# Mutations in a nanobody modelled against a sigma-70 family factor

The target was a sigma-70 family RNA polymerase sigma factor, possibly a single domain of it: MYVIDNEQYTILKETAAKFIPAEDLDDLVHEVFLQLYESPEKLKKLIKNNNLKWYFIRTCKNNYYSKTSKYHYKYRRLHKEITFTNDLMRYNFVLKTEKIYFIKDSELINKLLEELYWYDRELFKLYVLGDNDGKSYTYSSLSKKTKISRMNIYITIKKVKKHIKNRLKEIRNGL

The starting nanobody, numbered sequentially along its chain, was: DVQLVESGGGLVQPGGSLRLSCAASESSLSDYIMAWYRQGPGEQRELVAVIFVEGIALYADSVKGRFTISRDNAKNMVYLLMSNLRPEDTAVYYCNRLYGGPWGQGTQVTVSS

In silico complex, binder last:
């Protein structure tokens, strides 16, 4: 229920783009969304009170301009040494947008991905994990890199998320 | 009208190698996502490899580590290098754009002892 959909994501990102340089925008936006999803009760309150946009923009500014911010330490210090840990975090960030509960086990995530048609799986992995440098893509940056339309990327990513959501529901309910 | 011509197929023993070529004569391939497909006897055509415009390549599990897709934009060519071939790789191989239209005649690859 308290999910930031693609339209809200785009609006918030475009608003942040007015204040954050393009080269830092995607990483910062992802980090702030991760922070919001780690506090679901705060997210619910922000949506109900119509304060999400103001909070998001303020948080982006604070994280961007603070040298001790979580954004600077997380992405600068840990990126190189914790690619495997970042993979799990990146999967969890993407899966939270479908109201999927935190996945504790990377083996389970990999098992569910192996159930998919290989092209959908590999494109999803490219989107979430990035290429050789480990930098994640946005729909726009992956579209530019691959020449796949943003819509086709969205459709593929949505199909994968739905598969994972349904399978986790079946596993939890004994189905 | 763009026509794609596949070539380089043939009869090869298991463990052997072949390089398939895909040529276009009248339109540049450099702006398109290109792919190789194959169709075995009595089977549906399946996607086996994709190469994106900037060179990222993805592979089906059945060929990963054995096949390499590549492109040479200057020659307007796409290639599929097949190594360590197996009898199950026997198929007619086609190139096309990913999400593309009309199919060419393909090139037959037969892996048999």
């Amino acid at each position: 229920m308290y999910v930031i959909d693609n339209e809200q994501y785009t609006i918030l990102k475009e608003t942040a783009a007015k204040f954050i340089p393009a080269e830092d925008l995607d990483d910062l936006v992802h980090e702030v969304f991760l922070q919001l999803y780690e506090s679901p009760e705060k997210l619910k309150k922000l949506i109900k009170n119509n304060n999400l946009k103001w909070y998001f923009i303020r948080t982006c500014k604070n994280n961007y301009y603070s040298k001790t911010s979580k954004y600077h330490y997380k992405y600068r210090r840990l990126h190189k040494e914790i690619t495997f840990t970042n993979d799990l975090m990146r999967y969890n960030f993407v899966l939270k947008t479908e109201k999927i509960y935190f996945i504790k086990d990377s083996e389970l995530i990999n098992k569910l991905l192996e159930e998919l048609y290989w092209y959908d799986r590999e494109l999803f992995k490219l989107y979430v994990l990035g290429d050789n440098d480990g930098k994640s893509y946005t729909y726009s940056s992956l579209s530019k890199k691959t020449k796949i339309s943003r819509m086709n990327i969205y459709i593929t990513i949505k199909k994968v998320k739905k598969h994972i959501k349904n399978r986790l529901k079946e596993i939890r309910n004994g189905l | 009208d763009v026509q794609l011509v596949e070539s380089g197929g043939g009869l090869v023993q298991p463990g052997g190698s072949l390089r398939l070529s895909c040529a276009a004569s009248e339109s540049s391939l450099s702006d398109y996502i290109m792919a190789w497909y194959r169709q075995g006897p009595g089977e549906q055509r399946e996607l086996v490899a994709v190469i994106f415009v900037e060179g990222i390549a993805l592979y089906a599990d059945s060929v990963k580590g054995r096949f390499t897709i590549s492109r040479d934009n200057a020659k307007n060519m796409v290639y599929l290098l097949m190594s360590n071939l197996r009898p199950e790789d026997t198929a007619v191989y086609y190139c096309n754009r990913l999400y593309g239209g009309p199919w060419g005649q393909g090139t037959q690859v037969t892996v048999s002892s």

All structures and outcomes here were computational predictions, not experimental measurements.

## Round 1: I33->L

With I33->L in the binder's CDR1, the modelled interface deteriorated. Isoleucine had rested against target I148, whereas leucine only grazed T146, K147 and I148. The two are isomers, so shape was probably what mattered. The starting design remained the incumbent.

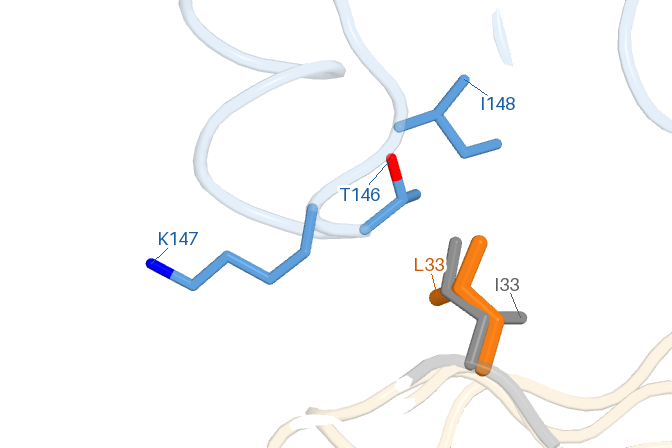
I33->L is shown near target T146, K147 and I148, with the old side chain gray, the new one orange and target residues blue. Only one of the repeated predictions is pictured each time, with dashes for its possible hydrogen bonds; the description keeps to bonds found in a majority of the models.

## Round 2: L58->P

The CDR2 mutation L58->P was far inferior by the score and was discarded. Leucine had lain against Y119 and E122 in a target helix, and the variant could not be placed reliably. Proline has a shorter reach and constrains the backbone, and either property may have contributed.

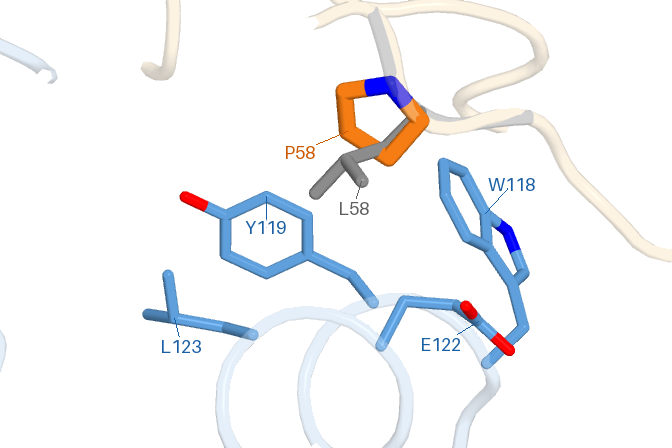
L58->P is shown near target W118, Y119, E122 and L123, with the variant laid onto the earlier design's pose.

## Round 3: F52->L

F52->L, also in CDR2, was expected to give a weaker binder and was not kept. Leucine preserved the packing on target T146 and I148, but binder I56 lost touch with target K145. The broad aromatic ring may have supported neighbouring contacts as well as its own.

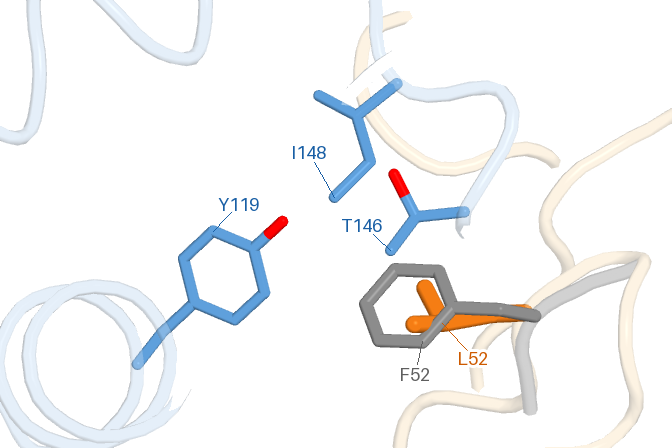
F52->L is shown with target Y119, T146 and I148.

## Round 4: L98->V

In CDR3, L98->V was expected to hurt greatly, so leucine stayed. It had packed against the ring of target Y119, while the valine variant had no dependable binding geometry. Valine is shorter and branches closer to the backbone, so it may have been unable to reach the ring.

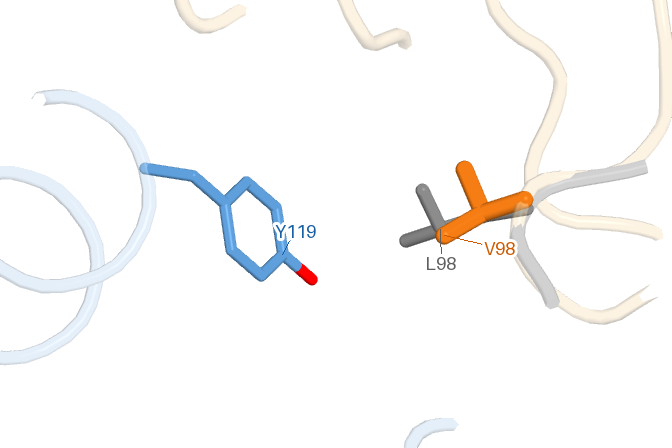
L98->V is shown beside target Y119.

## Round 5: V53->P

The modelled interface improved with V53->P in CDR2, and this variant became the incumbent. Both residues packed against target K147, so the contacts did not explain the gain. Proline may have steadied the loop in a suitable shape while still offering a nonpolar surface to the lysine.

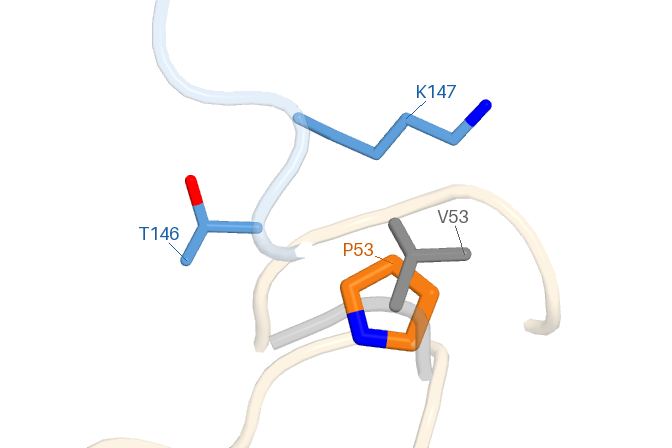
V53->P is shown with target T146 and K147.

## Round 6: L58->F

L58->F in CDR2 was inferior by the score and was dropped. Phenylalanine retained leucine's contacts with target Y119 and E122 and also reached W118, L123 and L126. However, binder framework residue L47 lost its backbone hydrogen bond to W118 and its packing on Y119. The larger ring apparently won its extra contacts at a neighbour's expense.

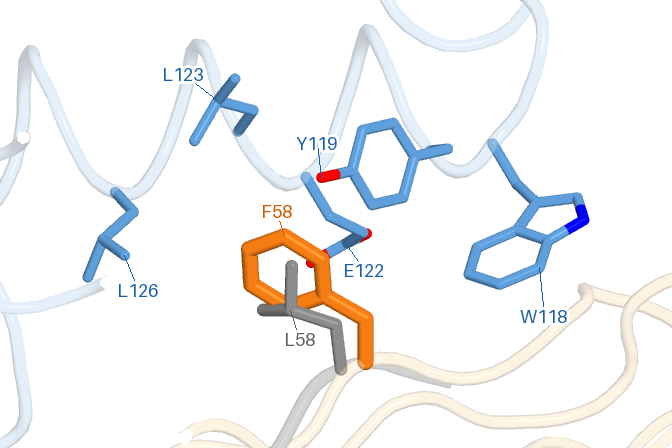
L58->F is shown among target W118, Y119, E122, L123 and L126.

## Round 7: Y99->E

Y99->E in CDR3 was expected to give a stronger binder, and it joined P53 in the incumbent. Tyrosine had only brushed target Y119, and glutamate made no persistent contact with the target. Direct interactions therefore left the improvement unexplained.

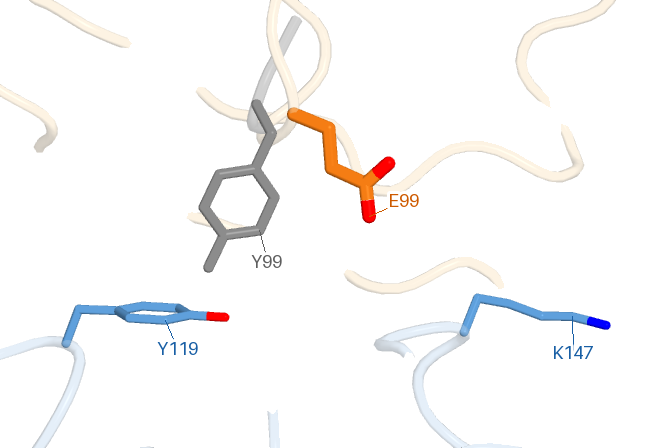
Y99->E is shown near target Y119 and K147.

## Round 8: F52->I

The modelled interface deteriorated sharply with F52->I, and the incumbent stood. Phenylalanine had covered target T146 and I148, but with isoleucine no convincing complex emerged. Together with the leucine result, this suggested that an aliphatic side chain could not supply the size or flat face of the ring.

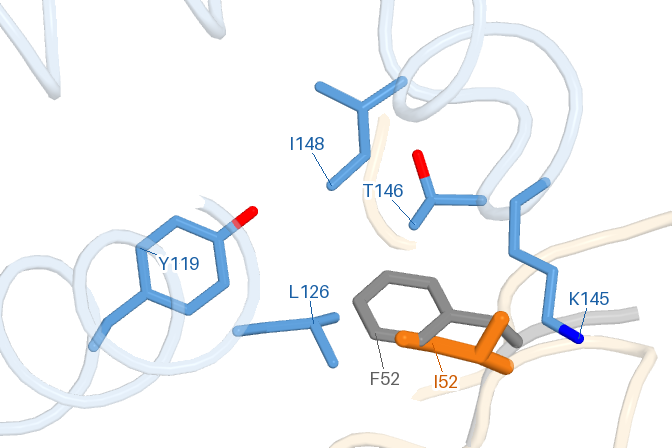
F52->I is shown with target Y119, L126, K145, T146 and I148.

## Round 9: I33->P

I33->P in CDR1 was superior by the score and was carried forward with P53 and E99. In the incumbent, isoleucine had touched target K147 and I148, whereas proline touched only K147. The binder's CDR3 now engaged the same target loop: L98 and E99 packed on I148, and E99 formed a hydrogen bond to the backbone of S149. The compact proline plausibly made room for CDR3 in a way that the bulkier isoleucine and leucine could not.

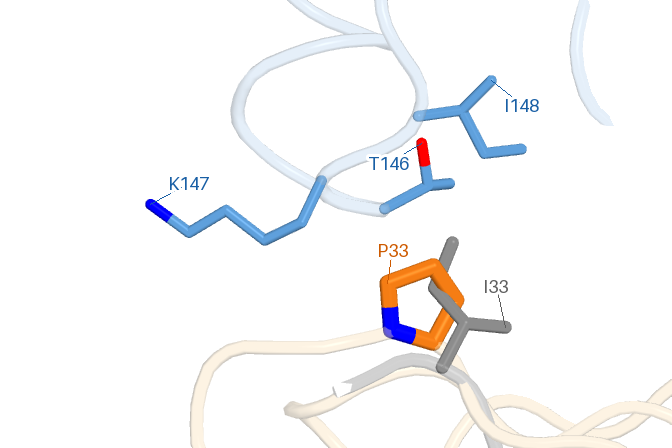
I33->P is shown with target T146, K147 and I148.

## Round 10: F52->K

F52->K was expected to give a much weaker binder and was rejected. The ring that had packed on target T146 and I148 was gone, and the variant's position on the target was uncertain. A flexible, positively charged side chain was probably a poor match for I148 and for a loop already carrying lysine.

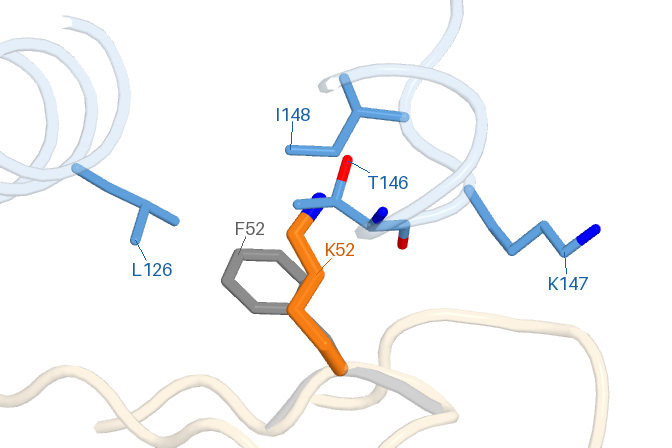
F52->K is shown near target L126, T146, K147 and I148, with the variant laid onto the earlier design's pose.

## Round 11: E99->Y

The reversion E99->Y left the modelled interface about as good as before, and glutamate was retained. By now E99 packed on target I148 and made hydrogen bonds to S149, including its backbone, and to N152. Tyrosine instead made a hydrogen bond to Y119 and packed on I148 and N152. Glutamate's earlier advantage thus seemed to depend on its surroundings and was no longer evident with P33 present.

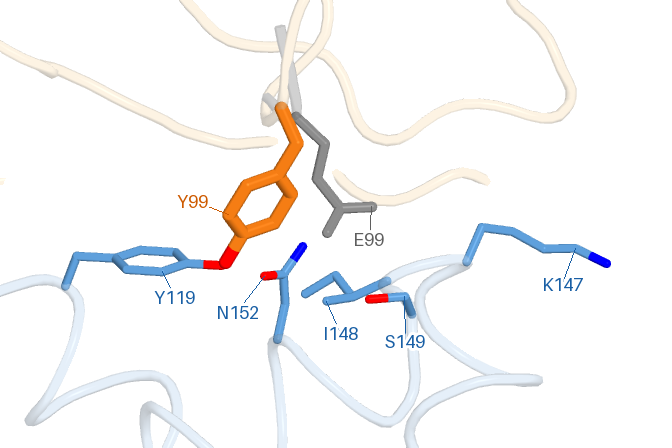
E99->Y is shown among target Y119, K147, I148, S149 and N152.

## Round 12: E99->D

E99->D was roughly level by the score and did not displace the incumbent. The shorter aspartate sustained none of glutamate's contacts with target I148, S149 and N152, and binder L98 also lost I148. That these losses cost so little suggested that the CDR3 contacts were not the whole reason for the benefit of P33.

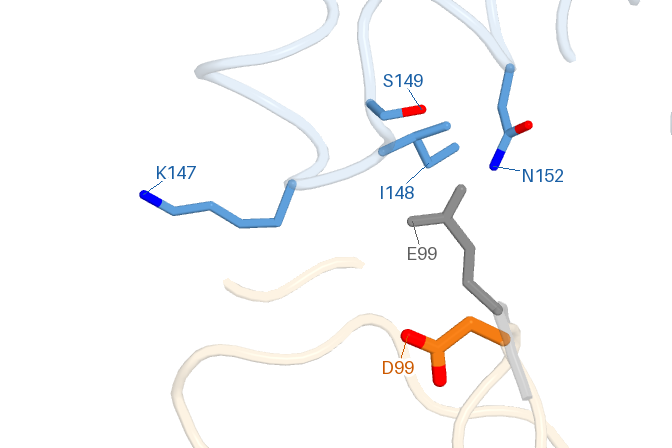
E99->D is shown near target K147, I148, S149 and N152.

## Round 13: P33->Y

P33->Y was expected to hurt severely, and proline remained. Proline had sat against target K147, whereas the tyrosine variant had no credible placement. A large aromatic ring probably overcrowded a site where even leucine had fared poorly.

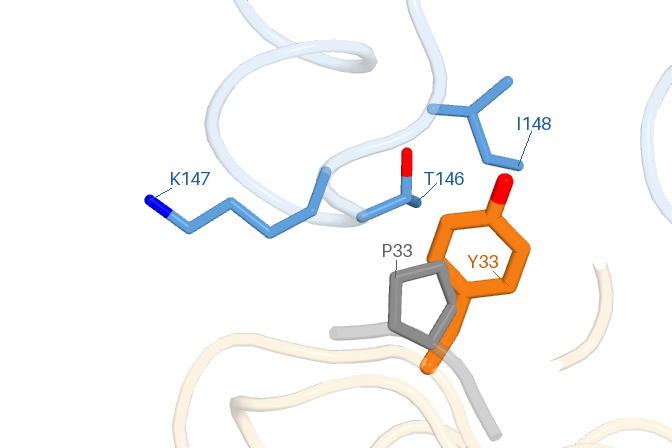
P33->Y is shown with target T146, K147 and I148.

## Round 14: P33->E

With P33->E the modelled interface deteriorated greatly, and the mutation was set aside. Glutamate might in principle have paired with target K147, proline's packing partner, but no trustworthy complex was obtained. The position appeared to favor a compact nonpolar shape over a complementary charge.

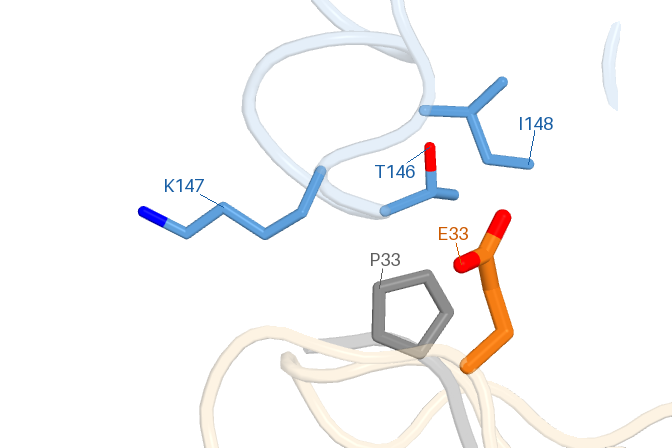
P33->E is shown with target T146, K147 and I148.

## Round 15: I56->D

I56->D in CDR2 was inferior by the score, leaving the incumbent unchanged. Isoleucine had packed on target L126 and K145, and aspartate exchanged that packing for a salt bridge to K145. The ion pair apparently did not repay the loss of hydrophobic contact, perhaps because binder E54 already paired with that lysine.

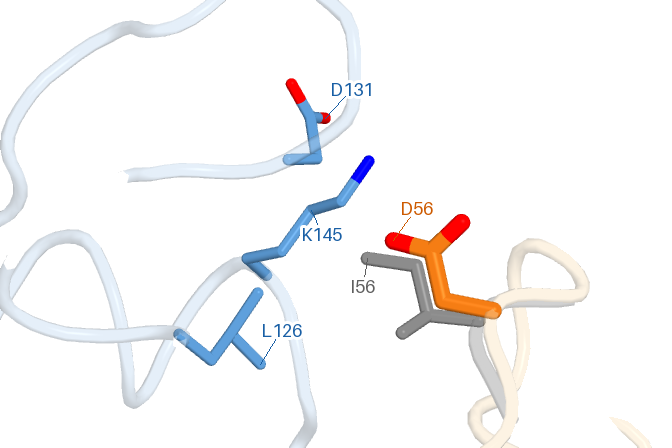
I56->D is shown with target L126, D131 and K145.

## Round 16: V50->L

The CDR2 mutation V50->L was expected to weaken binding and was not adopted. Valine had touched target Y119, and leucine reached W118 as well, while binder F52 gained a contact with target L126. Binder L58, however, lost its packing on Y119. As with L58->F, extra bulk seemed to disturb the fit around this tyrosine.

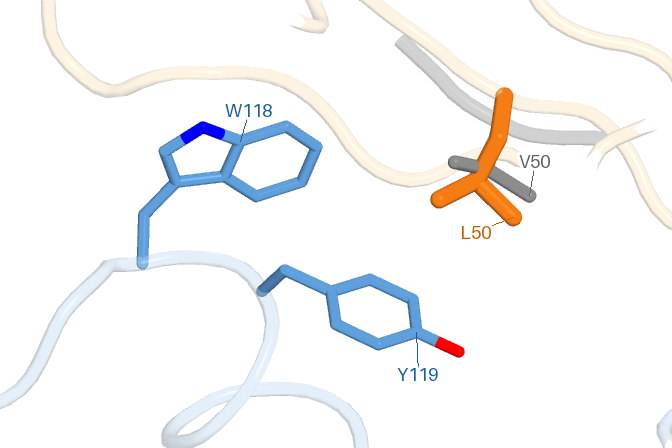
V50->L is shown beside target W118 and Y119.

## Round 17: I56->L

I56->L was expected to make little difference, and isoleucine was kept. Leucine held on to target L126 but not K145, and binder L58 lost contact with target Y119. Set beside the aspartate result, this pointed to hydrophobic contact with L126 as the main role of position 56. It also showed that losing the L58 contact with Y119 was not always costly, so that loss might not fully explain V50->L.

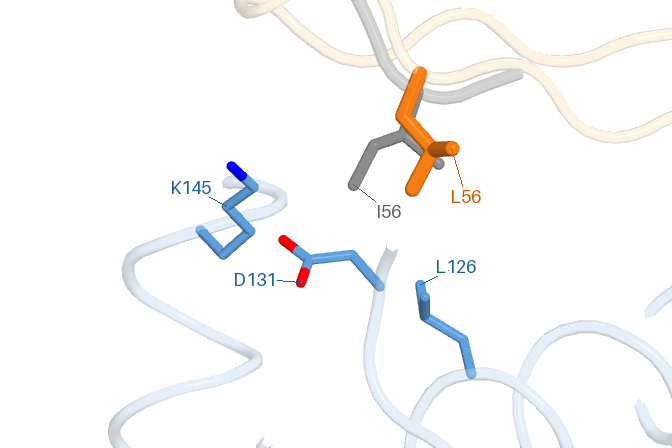
I56->L is shown with target L126, D131 and K145.

## Round 18: L58->P

Tried again on the current incumbent, L58->P was expected to hurt and was discarded. This time the variant could be placed, with proline keeping target E122 and touching W118 but giving up Y119. The penalty was smaller than in round 2, perhaps because the mutations accepted since then helped hold the complex together.

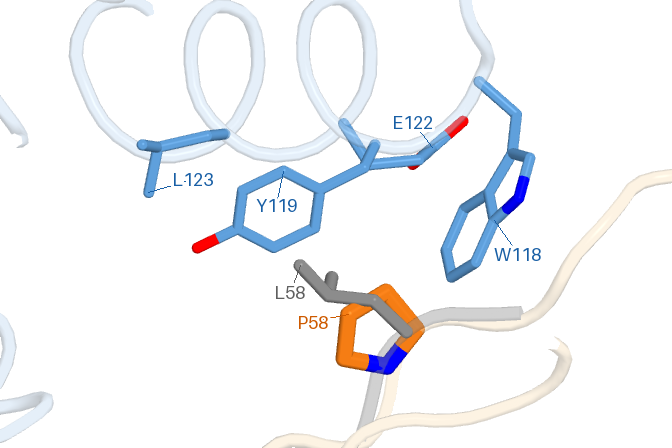
L58->P is shown with target W118, Y119, E122 and L123.

## The resulting design

The best design combined I33->P, V53->P and Y99->E. It was far superior to the start by the score, and its interface was predicted with confidence.

Its sequence was: DVQLVESGGGLVQPGGSLRLSCAASESSLSDYPMAWYRQGPGEQRELVAVIFPEGIALYADSVKGRFTISRDNAKNMVYLLMSNLRPEDTAVYYCNRLEGGPWGQGTQVTVSS

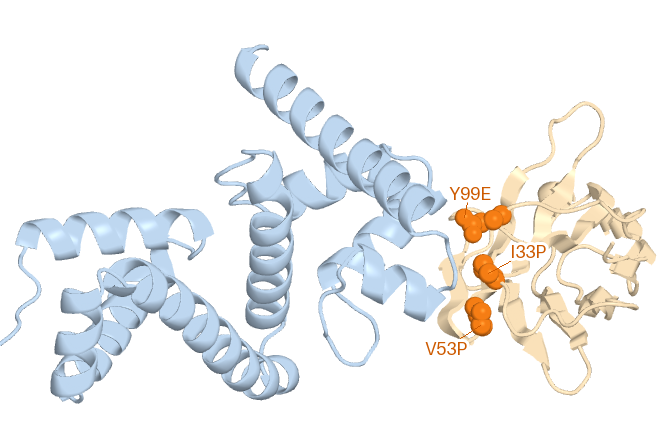
The whole final complex is shown with the target pale blue, the binder pale orange and the side chains that differ from the start as orange spheres.

## What the predictions favored

The modelled interface rested on two neighbouring parts of the target. Around W118, Y119, E122 and L126, the predictions favored aliphatic binder residues of well-matched size: valine at 50, leucine at 58 and 98, and isoleucine or leucine at 56. The binder's framework also contributed, with L47 and A60 against W118, a backbone hydrogen bond from L47 to that residue, and salt bridges from D61 to target R121 and from K64 to target E122. These framework positions were never varied, and neither was binder E54, which paired with target K145.

Along the target's stretch from T146 to I148, the predictions favored phenylalanine at binder position 52 and compact, rigid prolines at 33 and 53, both against K147. Position 99 was tolerant once P33 was present, with glutamate, tyrosine and aspartate faring alike despite very different contacts.

The changes to avoid, by these predictions, were replacing the ring at 52, shortening L98, putting proline at 58, enlarging 50 or 58, placing a bulky residue at 33, and trading nonpolar packing for a negative charge at 33 or 56. Close fit among neighbouring side chains appeared to matter more than reaching additional target residues.